The starting design was a 64-residue minibinder against ribosomal RNA large subunit methyltransferase H from Gemmatimonadota.

Target sequence: MKVAVGVIGRAKGAVGDAISEYETRTRRYFTFESAELKEVAYRGRGDAPRVRDEEGKRLLARVPAGCDIVALHETGKAWDSPKLAAYLSDLQVRASPGAAFLIGGAYGLSDEILSRATHLLSLGAFTLPHEVARLVLTEQLYRAGTILRGEPYHKGRE

Starting binder sequence: QVLTPSAQDFLERFLRIAIRYGEITEAQAREIRRIVDRRARELGLNENEQIANAARVVLEFINS

Here is the predicted structure of the unmutated complex.
């Protein structure tokens, strides 16, 4: 089962290193891959639909065959960590190819992605910049892995 | 002390990296800890919300 993250844009500096540390941790639990896809240049007022569509094509091209599409969107469902872990466990039990989590750029995800998504996922009530959304998602995937193996990271007070 | 152990670990790891990059100062890190702790307590944030809020506050200081 693959766990893929596709994101528009690059993470640099401290944010990039923090993401990398959690990606390394996540690979302990899943066949994990991430792809940073190039932003489409915005050309002025009214160009957002074109940018969204072109970035959407880039994201979709990186979705592994047969994987669920989980679109990160602020109107999506706010899964708690046990729910995310249960979702990933169900994919494994069903012998699914996996899931691709998609994070759009500054202009959001294309209508094609939103219509094809198996799930819309929210990372909480806060509006998050896409770099922060990626960092938080990657930490959540690590946390889900620890839950599935019964490791103490998630348990909180004990 | 308000944050769960894993949320505290996340915050400290991100702060250490940001200091190493010179993107925040030690003084700013102390202020970030105060803000993050206060917001978690005042809003009753669960662990996932603590992580998301910590990430957002650190990034706000980096970009300020």
């Amino acid at each position: 089962m693959k766990v893929a993250v596709g994101v528009i844009g690059r993470a640099k500096g401290a944010v990039g290193d923090a993401i990398s540390e959690y990606e390394t941790r996540t690979r302990r639990y899943f066949t994990f891959e991430s792809a940073e896809l190039k932003e489409v240049a915005y050309r002025g007022r009214g160009d957002a639909p074109r940018v969204r569509d072109e970035e959407g094509k880039r994201l979709l091209a990186r979705v592994p065959a047969g994987c669920d599409i989980v679109a990160l969107h602020e109107t999506g469902k706010a899964w708690d960590s046990p729910k995310l872990a249960a979702y990933l466990s169900d994919l494994q039990v069903r012998a699914s190819p996996g899931a691709a989590f998609l994070i759009g750029g500054a202009y959001g995800l294309s209508d094609e992605i939103l219509s094809r998504a198996t799930h819309l996922l929210s990372l909480g009530a806060f509006t998050l910049p896409h770099e922060v959304a990626r960092l938080v998602l990657t930490e959540q995937l690590y946390r889900a892995g620890t839950i599935l193996r019964g490791e103490p990271y998630h348990k909180g007070r004990e | 002390q308000v944050l769960t152990p894993s949320a505290q670990d996340f915050l400290e790891r991100f702060l250490r990296i940001a200091i190493r990059y010179g993107e925040i100062t030690e003084a700013q890190a102390r202020e970030i800890r105060r803000i993050v702790d206060r917001r978690a307590r005042e809003l009753g944030l669960n662990e996932n919300e603590q992580i998301a809020n910590a990430a957002r506050v650190v990034l706000e200081f980096i970009n300020s």

All structures and binding outcomes described here were predicted by computation, and none was measured.

The binder sat on the target through helices 1 and 3. Helix 1 laid Phe10, Phe14, Ile17 and Tyr21 along the target helix bearing Ala14 to Tyr22, with both phenylalanines also reaching target Leu135. Helix 3 stretched from target Arg143 and Ser81 to target Pro129 and Val132. Each variant was made from the running best, initially the starting design, and only improvements were carried forward.

E23L replaced a binder loop glutamate that rested against target Ala14 and hydrogen-bonded to its backbone. In this variant, predicted recognition of the target was far poorer than in the running best. The binder could no longer be placed reliably. Leucine's side chain cannot hydrogen-bond, so the mutation probably removed an anchor.

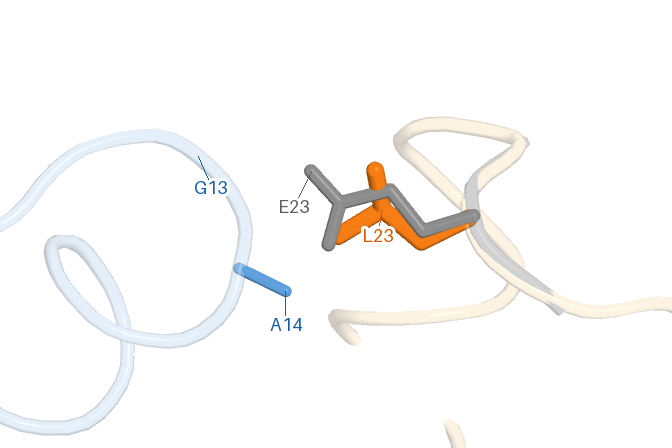
E23L is laid onto the earlier design's pose, with the old side chain gray, the new one orange, and target Gly13 and Ala14 blue. Only one of the repeated predictions is pictured each time, with dashes for its possible hydrogen bonds; the text counts only contacts that most of the models share.

F10A trimmed the helix 1 ring that lay against target Tyr22, Leu135 and Glu139. Under F10A, the modelled interface became much weaker. Alanine only grazed Tyr22, the binder shifted, and its Phe14 lost target Ala14 and Val15. Bulk here apparently helped seat the helix.

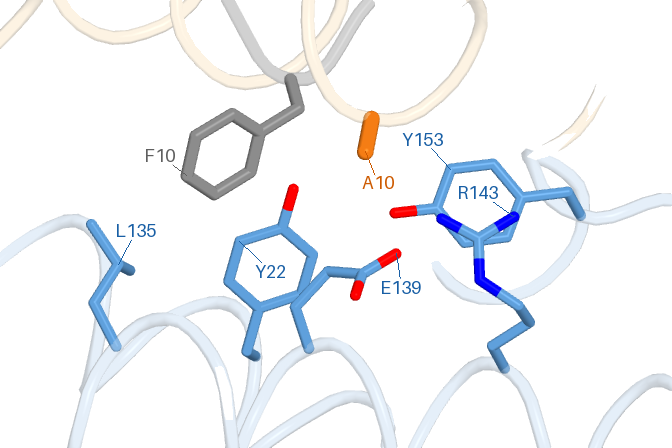
F10A is shown with target Tyr22, Leu135 and Glu139.

N53A shortened a helix 3 asparagine that had no lasting contact with the target. As a result, predicted affinity roughly held. Alanine found no steady partner either, suggesting that this position contributed little.

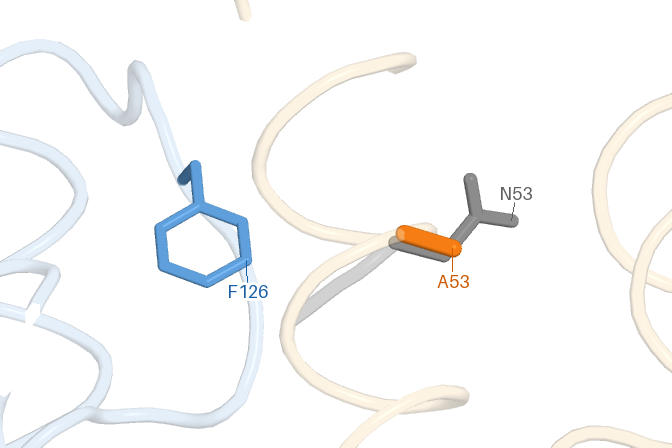
N53A appears beside target Phe126.

R56L changed a helix 3 arginine that only brushed target Phe126, Thr127, Leu128 and Val132. The resulting design was predicted to bind more tightly than the running best. Leucine settled against target Phe126, Leu128, Pro129 and Val132, while binder Glu49 and Ala52 also met Phe126. This nonpolar patch probably suited a hydrocarbon better than a charged group. R56L was carried forward.

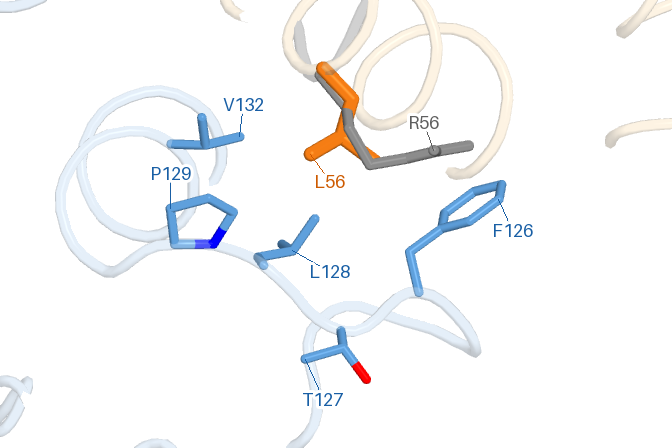
R56L is shown with target Phe126, Leu128, Pro129 and Val132.

S6Q lengthened a helix 1 serine that hydrogen-bonded to target Arg143 and touched target Tyr153. In this variant, the computed bond with the target was weaker than in the running best. Glutamine touched both residues but lost the hydrogen bond, so its extra length seemingly brought no polar partner in return.

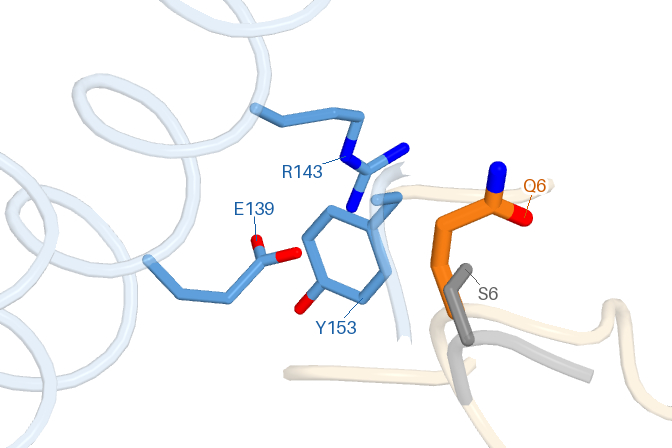
S6Q appears with target Glu139, Arg143 and Tyr153.

Y21P removed a helix 1 tyrosine that covered target Gly13, Ala14 and Asp17 and hydrogen-bonded to the aspartate. Its predicted effect on binding was strongly unfavorable. Proline made no persistent contact, and binder Arg13 lost target Glu21 and Tyr22. Both the missing ring and proline's tendency to disrupt helices may have contributed.

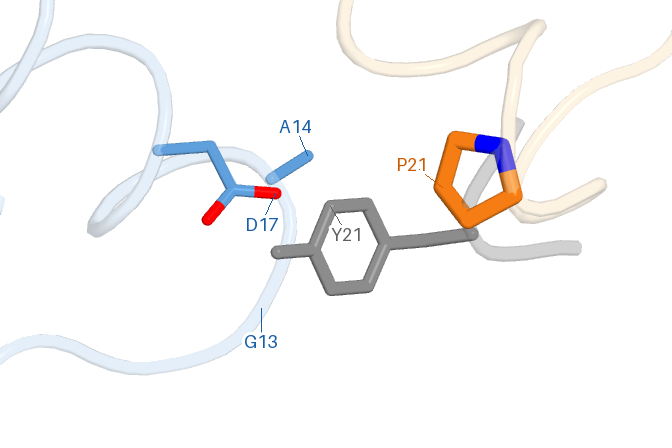
Y21P is shown with target Gly13, Ala14 and Asp17.

S6R put arginine in place of the binder serine that engaged target Arg143 and Tyr153. Predicted recognition of the target improved over the running best. Arginine kept touching both and added a salt bridge to target Glu139 and a hydrogen bond to target Ser81. These gains apparently outweighed the nearby positive charge of Arg143 and the loss of its salt bridge with binder Glu47. The running best became S6R+R56L.

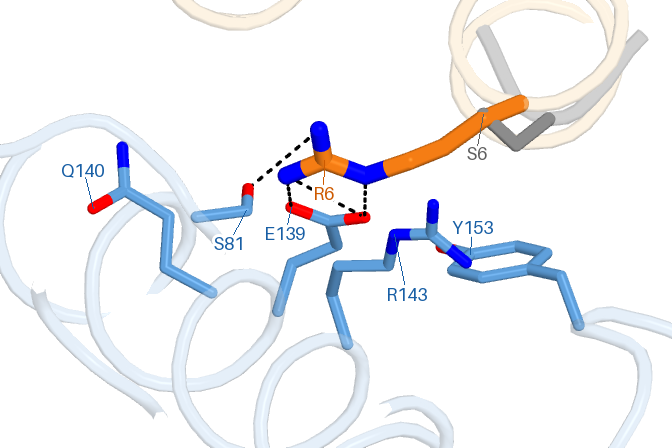
S6R appears among target Ser81, Glu139, Arg143 and Tyr153.

R6A cut back that arginine, the partner of target Ser81 and Glu139. Under R6A, the modelled interface became weaker. Alanine reached only target Tyr153. Binder Glu47 regained its salt bridge to target Arg143, but this seemingly did not repay the loss of arginine's bonds.

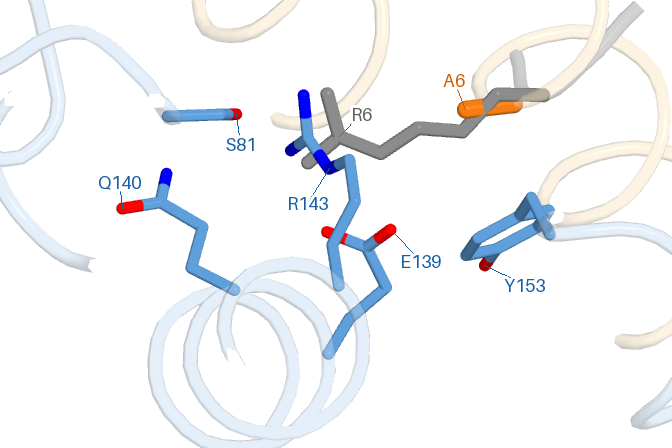
R6A is shown with target Ser81, Glu139, Arg143 and Tyr153.

F10W enlarged the binder ring lying against target Tyr22, Leu135 and Glu139. As a result, predicted affinity decreased sharply. Tryptophan kept the same neighbors, so the contacts did not explain the drop; its larger ring may have fitted poorly.

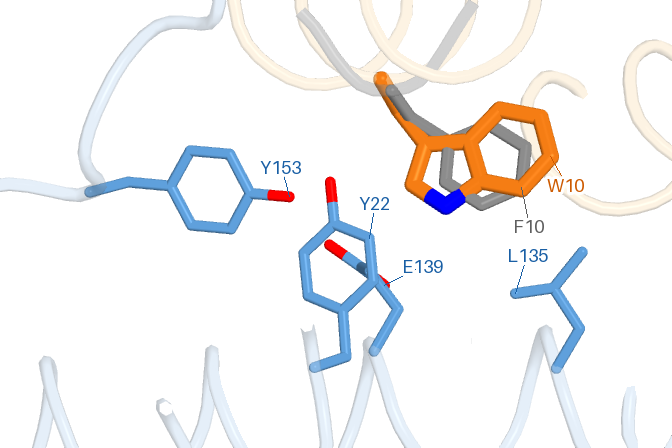
F10W appears with target Tyr22, Leu135, Glu139 and Tyr153.

R6E reversed the charge of the binder arginine that bonded to target Glu139 and Ser81. The resulting design was expected to bind far more loosely than the running best. Glutamate still touched target Arg143 and Tyr153 but made neither of arginine's bonds. Repulsion from Glu139 probably added to the cost.

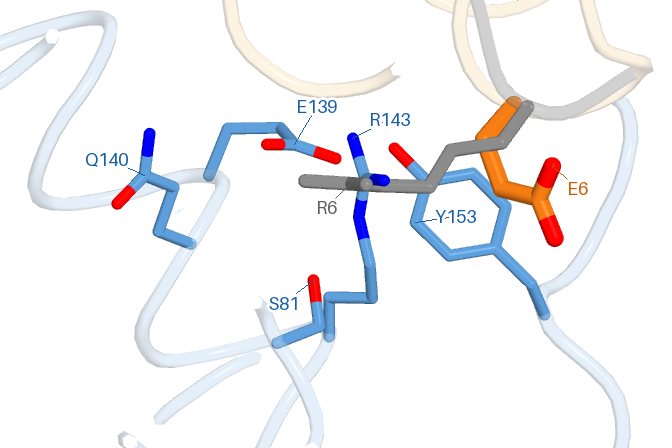
R6E is shown among target Ser81, Glu139, Arg143 and Tyr153.

N48Y replaced a helix 3 asparagine that, in the running best, only skimmed target Trp79, Asp80, Ser81 and Gln140. In this variant, computed binding was weaker. Tyrosine hydrogen-bonded to the backbone of target Leu123 and leaned on that residue, Val136 and Gln140. The added contacts left the decline unexplained, though accommodating the ring may have caused strain.

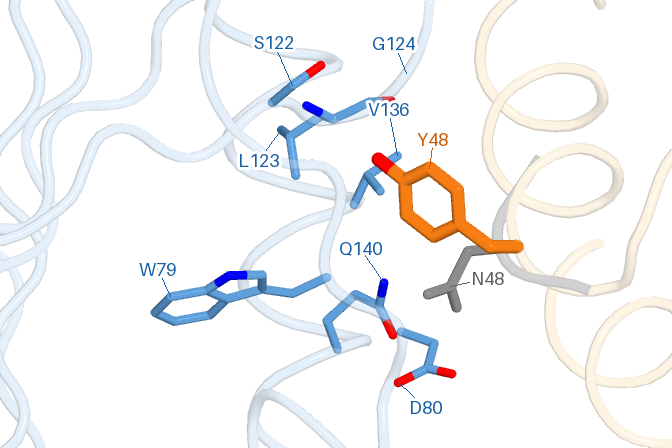
N48Y appears with target Trp79, Leu123, Val136 and Gln140.

F10Y added a hydroxyl to the binder ring beside target Tyr22, Leu135 and Glu139. The predicted effect on binding was strongly unfavorable. Those contacts persisted, although binder Glu23 no longer rested on target Ala14. This small change hardly explained the result; the site may have lacked room or a partner for the hydroxyl.

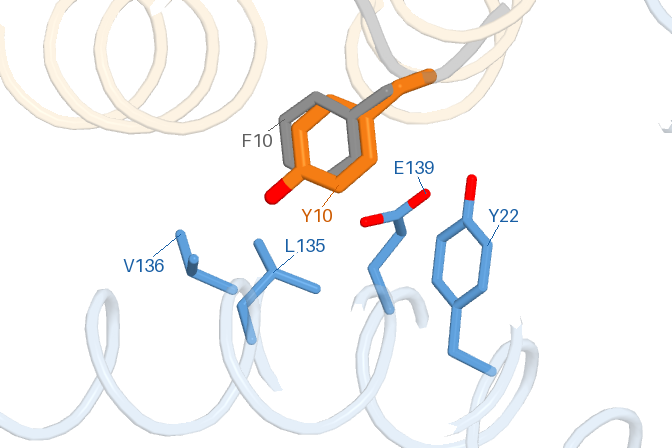
F10Y is shown with target Tyr22, Leu135, Val136 and Glu139.

I51M exchanged a helix 3 isoleucine that by then only grazed target Glu139. Predicted recognition was poorer than in the running best. Methionine met Glu139 more fully and helix 3 gained other contacts, but binder Phe14 lost target Ala18. Closer packing of one helix may have come at the other's expense.

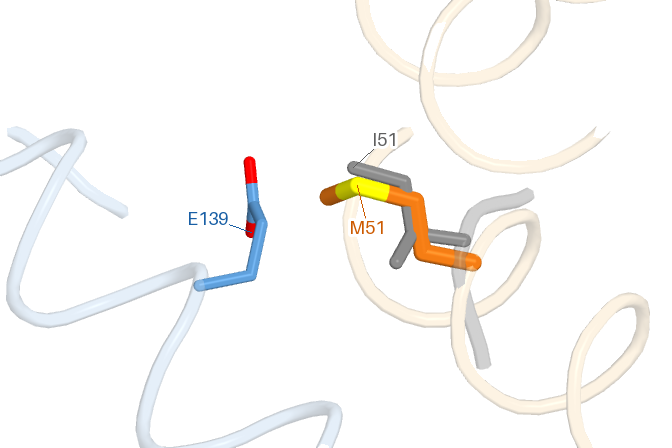
I51M appears beside target Glu139.

I17K put a charge where a helix 1 isoleucine lay against target Ala14, Asp17, Ala18 and Glu21. Under I17K, the modelled interface became neither clearly stronger nor weaker. However, the binder took a different pose, with lysine against target Pro129, so the tie did not show that lysine suited the original site. The mutation was not kept.

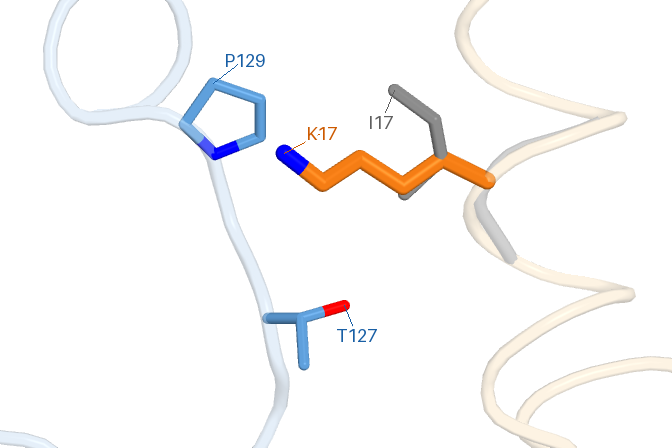
I17K is shown near target Thr127 and Pro129, with the old binder laid onto the new pose.

F10L swapped the binder ring contacting target Tyr22, Leu135 and Glu139 for a branched chain. Predicted affinity roughly held. Leucine retained Tyr22 and Glu139 but not Leu135, suggesting that moderate nonpolar bulk mattered more than aromaticity. The running best kept Phe10.

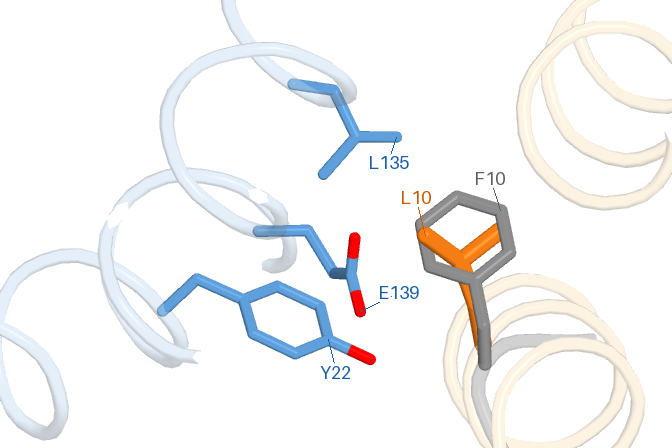
F10L appears with target Tyr22, Leu135 and Glu139.

R13W replaced a helix 1 arginine that formed a salt bridge with target Glu21, touched target Tyr22 and lay near target Arg25. The resulting design was predicted to be a looser binder than the running best. Tryptophan spread over target Ala18, Glu21, Tyr22 and Gly156. The salt bridge was probably worth more than this packing and any relief from Arg25's repulsion.

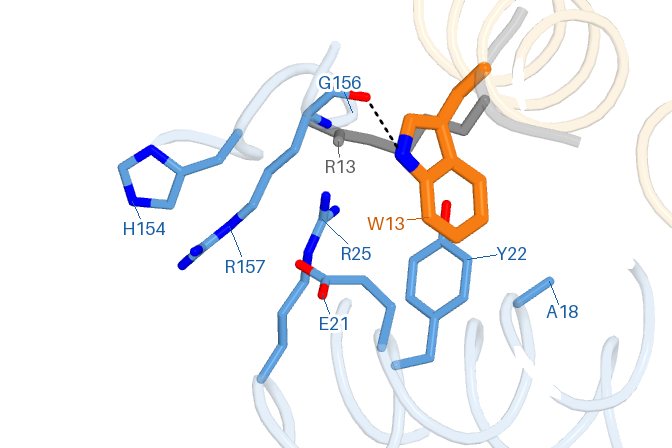
R13W is shown with target Ala18, Glu21, Tyr22, Arg25 and Gly156.

L59Y changed a helix 3 leucine resting on target Pro129 and Val132. In this variant, the computed bond with the target was stronger than in the running best. Tyrosine kept both contacts, reached target Val15 and hydrogen-bonded to target Glu131, although binder Leu56 lost target Phe126. The ring likely extended the nonpolar packing while its hydroxyl found a polar partner. L59Y was carried forward.

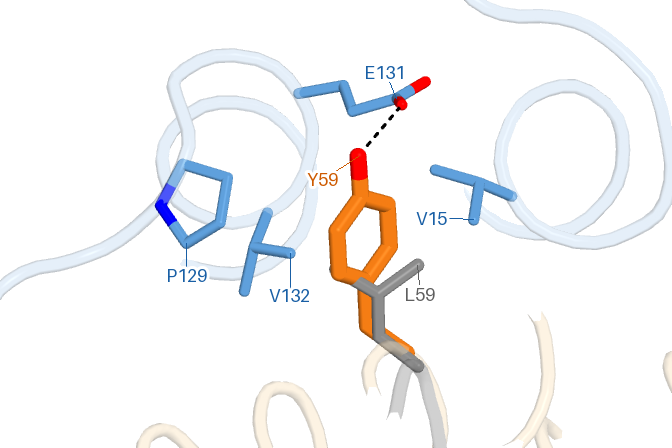
L59Y appears among target Val15, Pro129, Glu131 and Val132.

The best design overall was S6R+R56L+L59Y, which was predicted to bind far better than the start and had a confidently modelled interface.

Final binder sequence: QVLTPRAQDFLERFLRIAIRYGEITEAQAREIRRIVDRRARELGLNENEQIANAALVVYEFINS

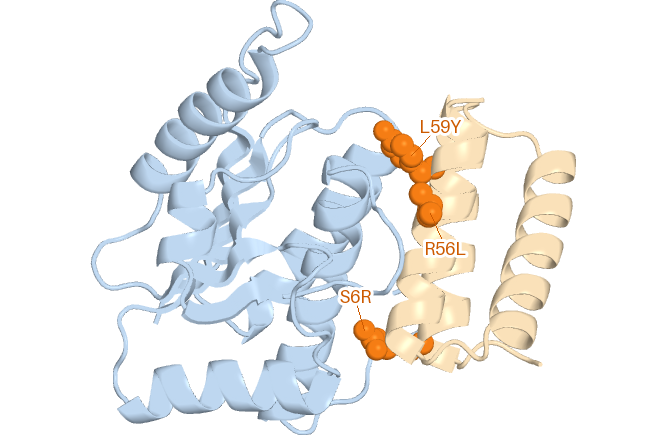
The whole final complex is shown with the target pale blue, the binder pale orange, and the S6R+R56L+L59Y side chains as orange spheres.

On binder helix 1, the predictions favored arginine at position 6, reaching target Glu139 and Ser81, and phenylalanine or leucine at position 10. They also favored keeping binder Arg13 paired with target Glu21, binder Tyr21 on target Asp17, and the binder's loop Glu23 on the backbone of target Ala14. On helix 3, they preferred leucine at position 56 for the nonpolar patch around target Leu128 and Pro129, and tyrosine at position 59 to reach target Glu131.

The predictions argued most strongly against alanine, tryptophan or tyrosine at binder position 10, glutamate at 6, proline at 21 and leucine at 23. They also disfavored glutamine or alanine at 6, tryptophan at 13, tyrosine at 48 and methionine at 51. Extra contact alone was not enough: the favored side chains appeared to match their part of the target in size, charge and hydrogen bonding.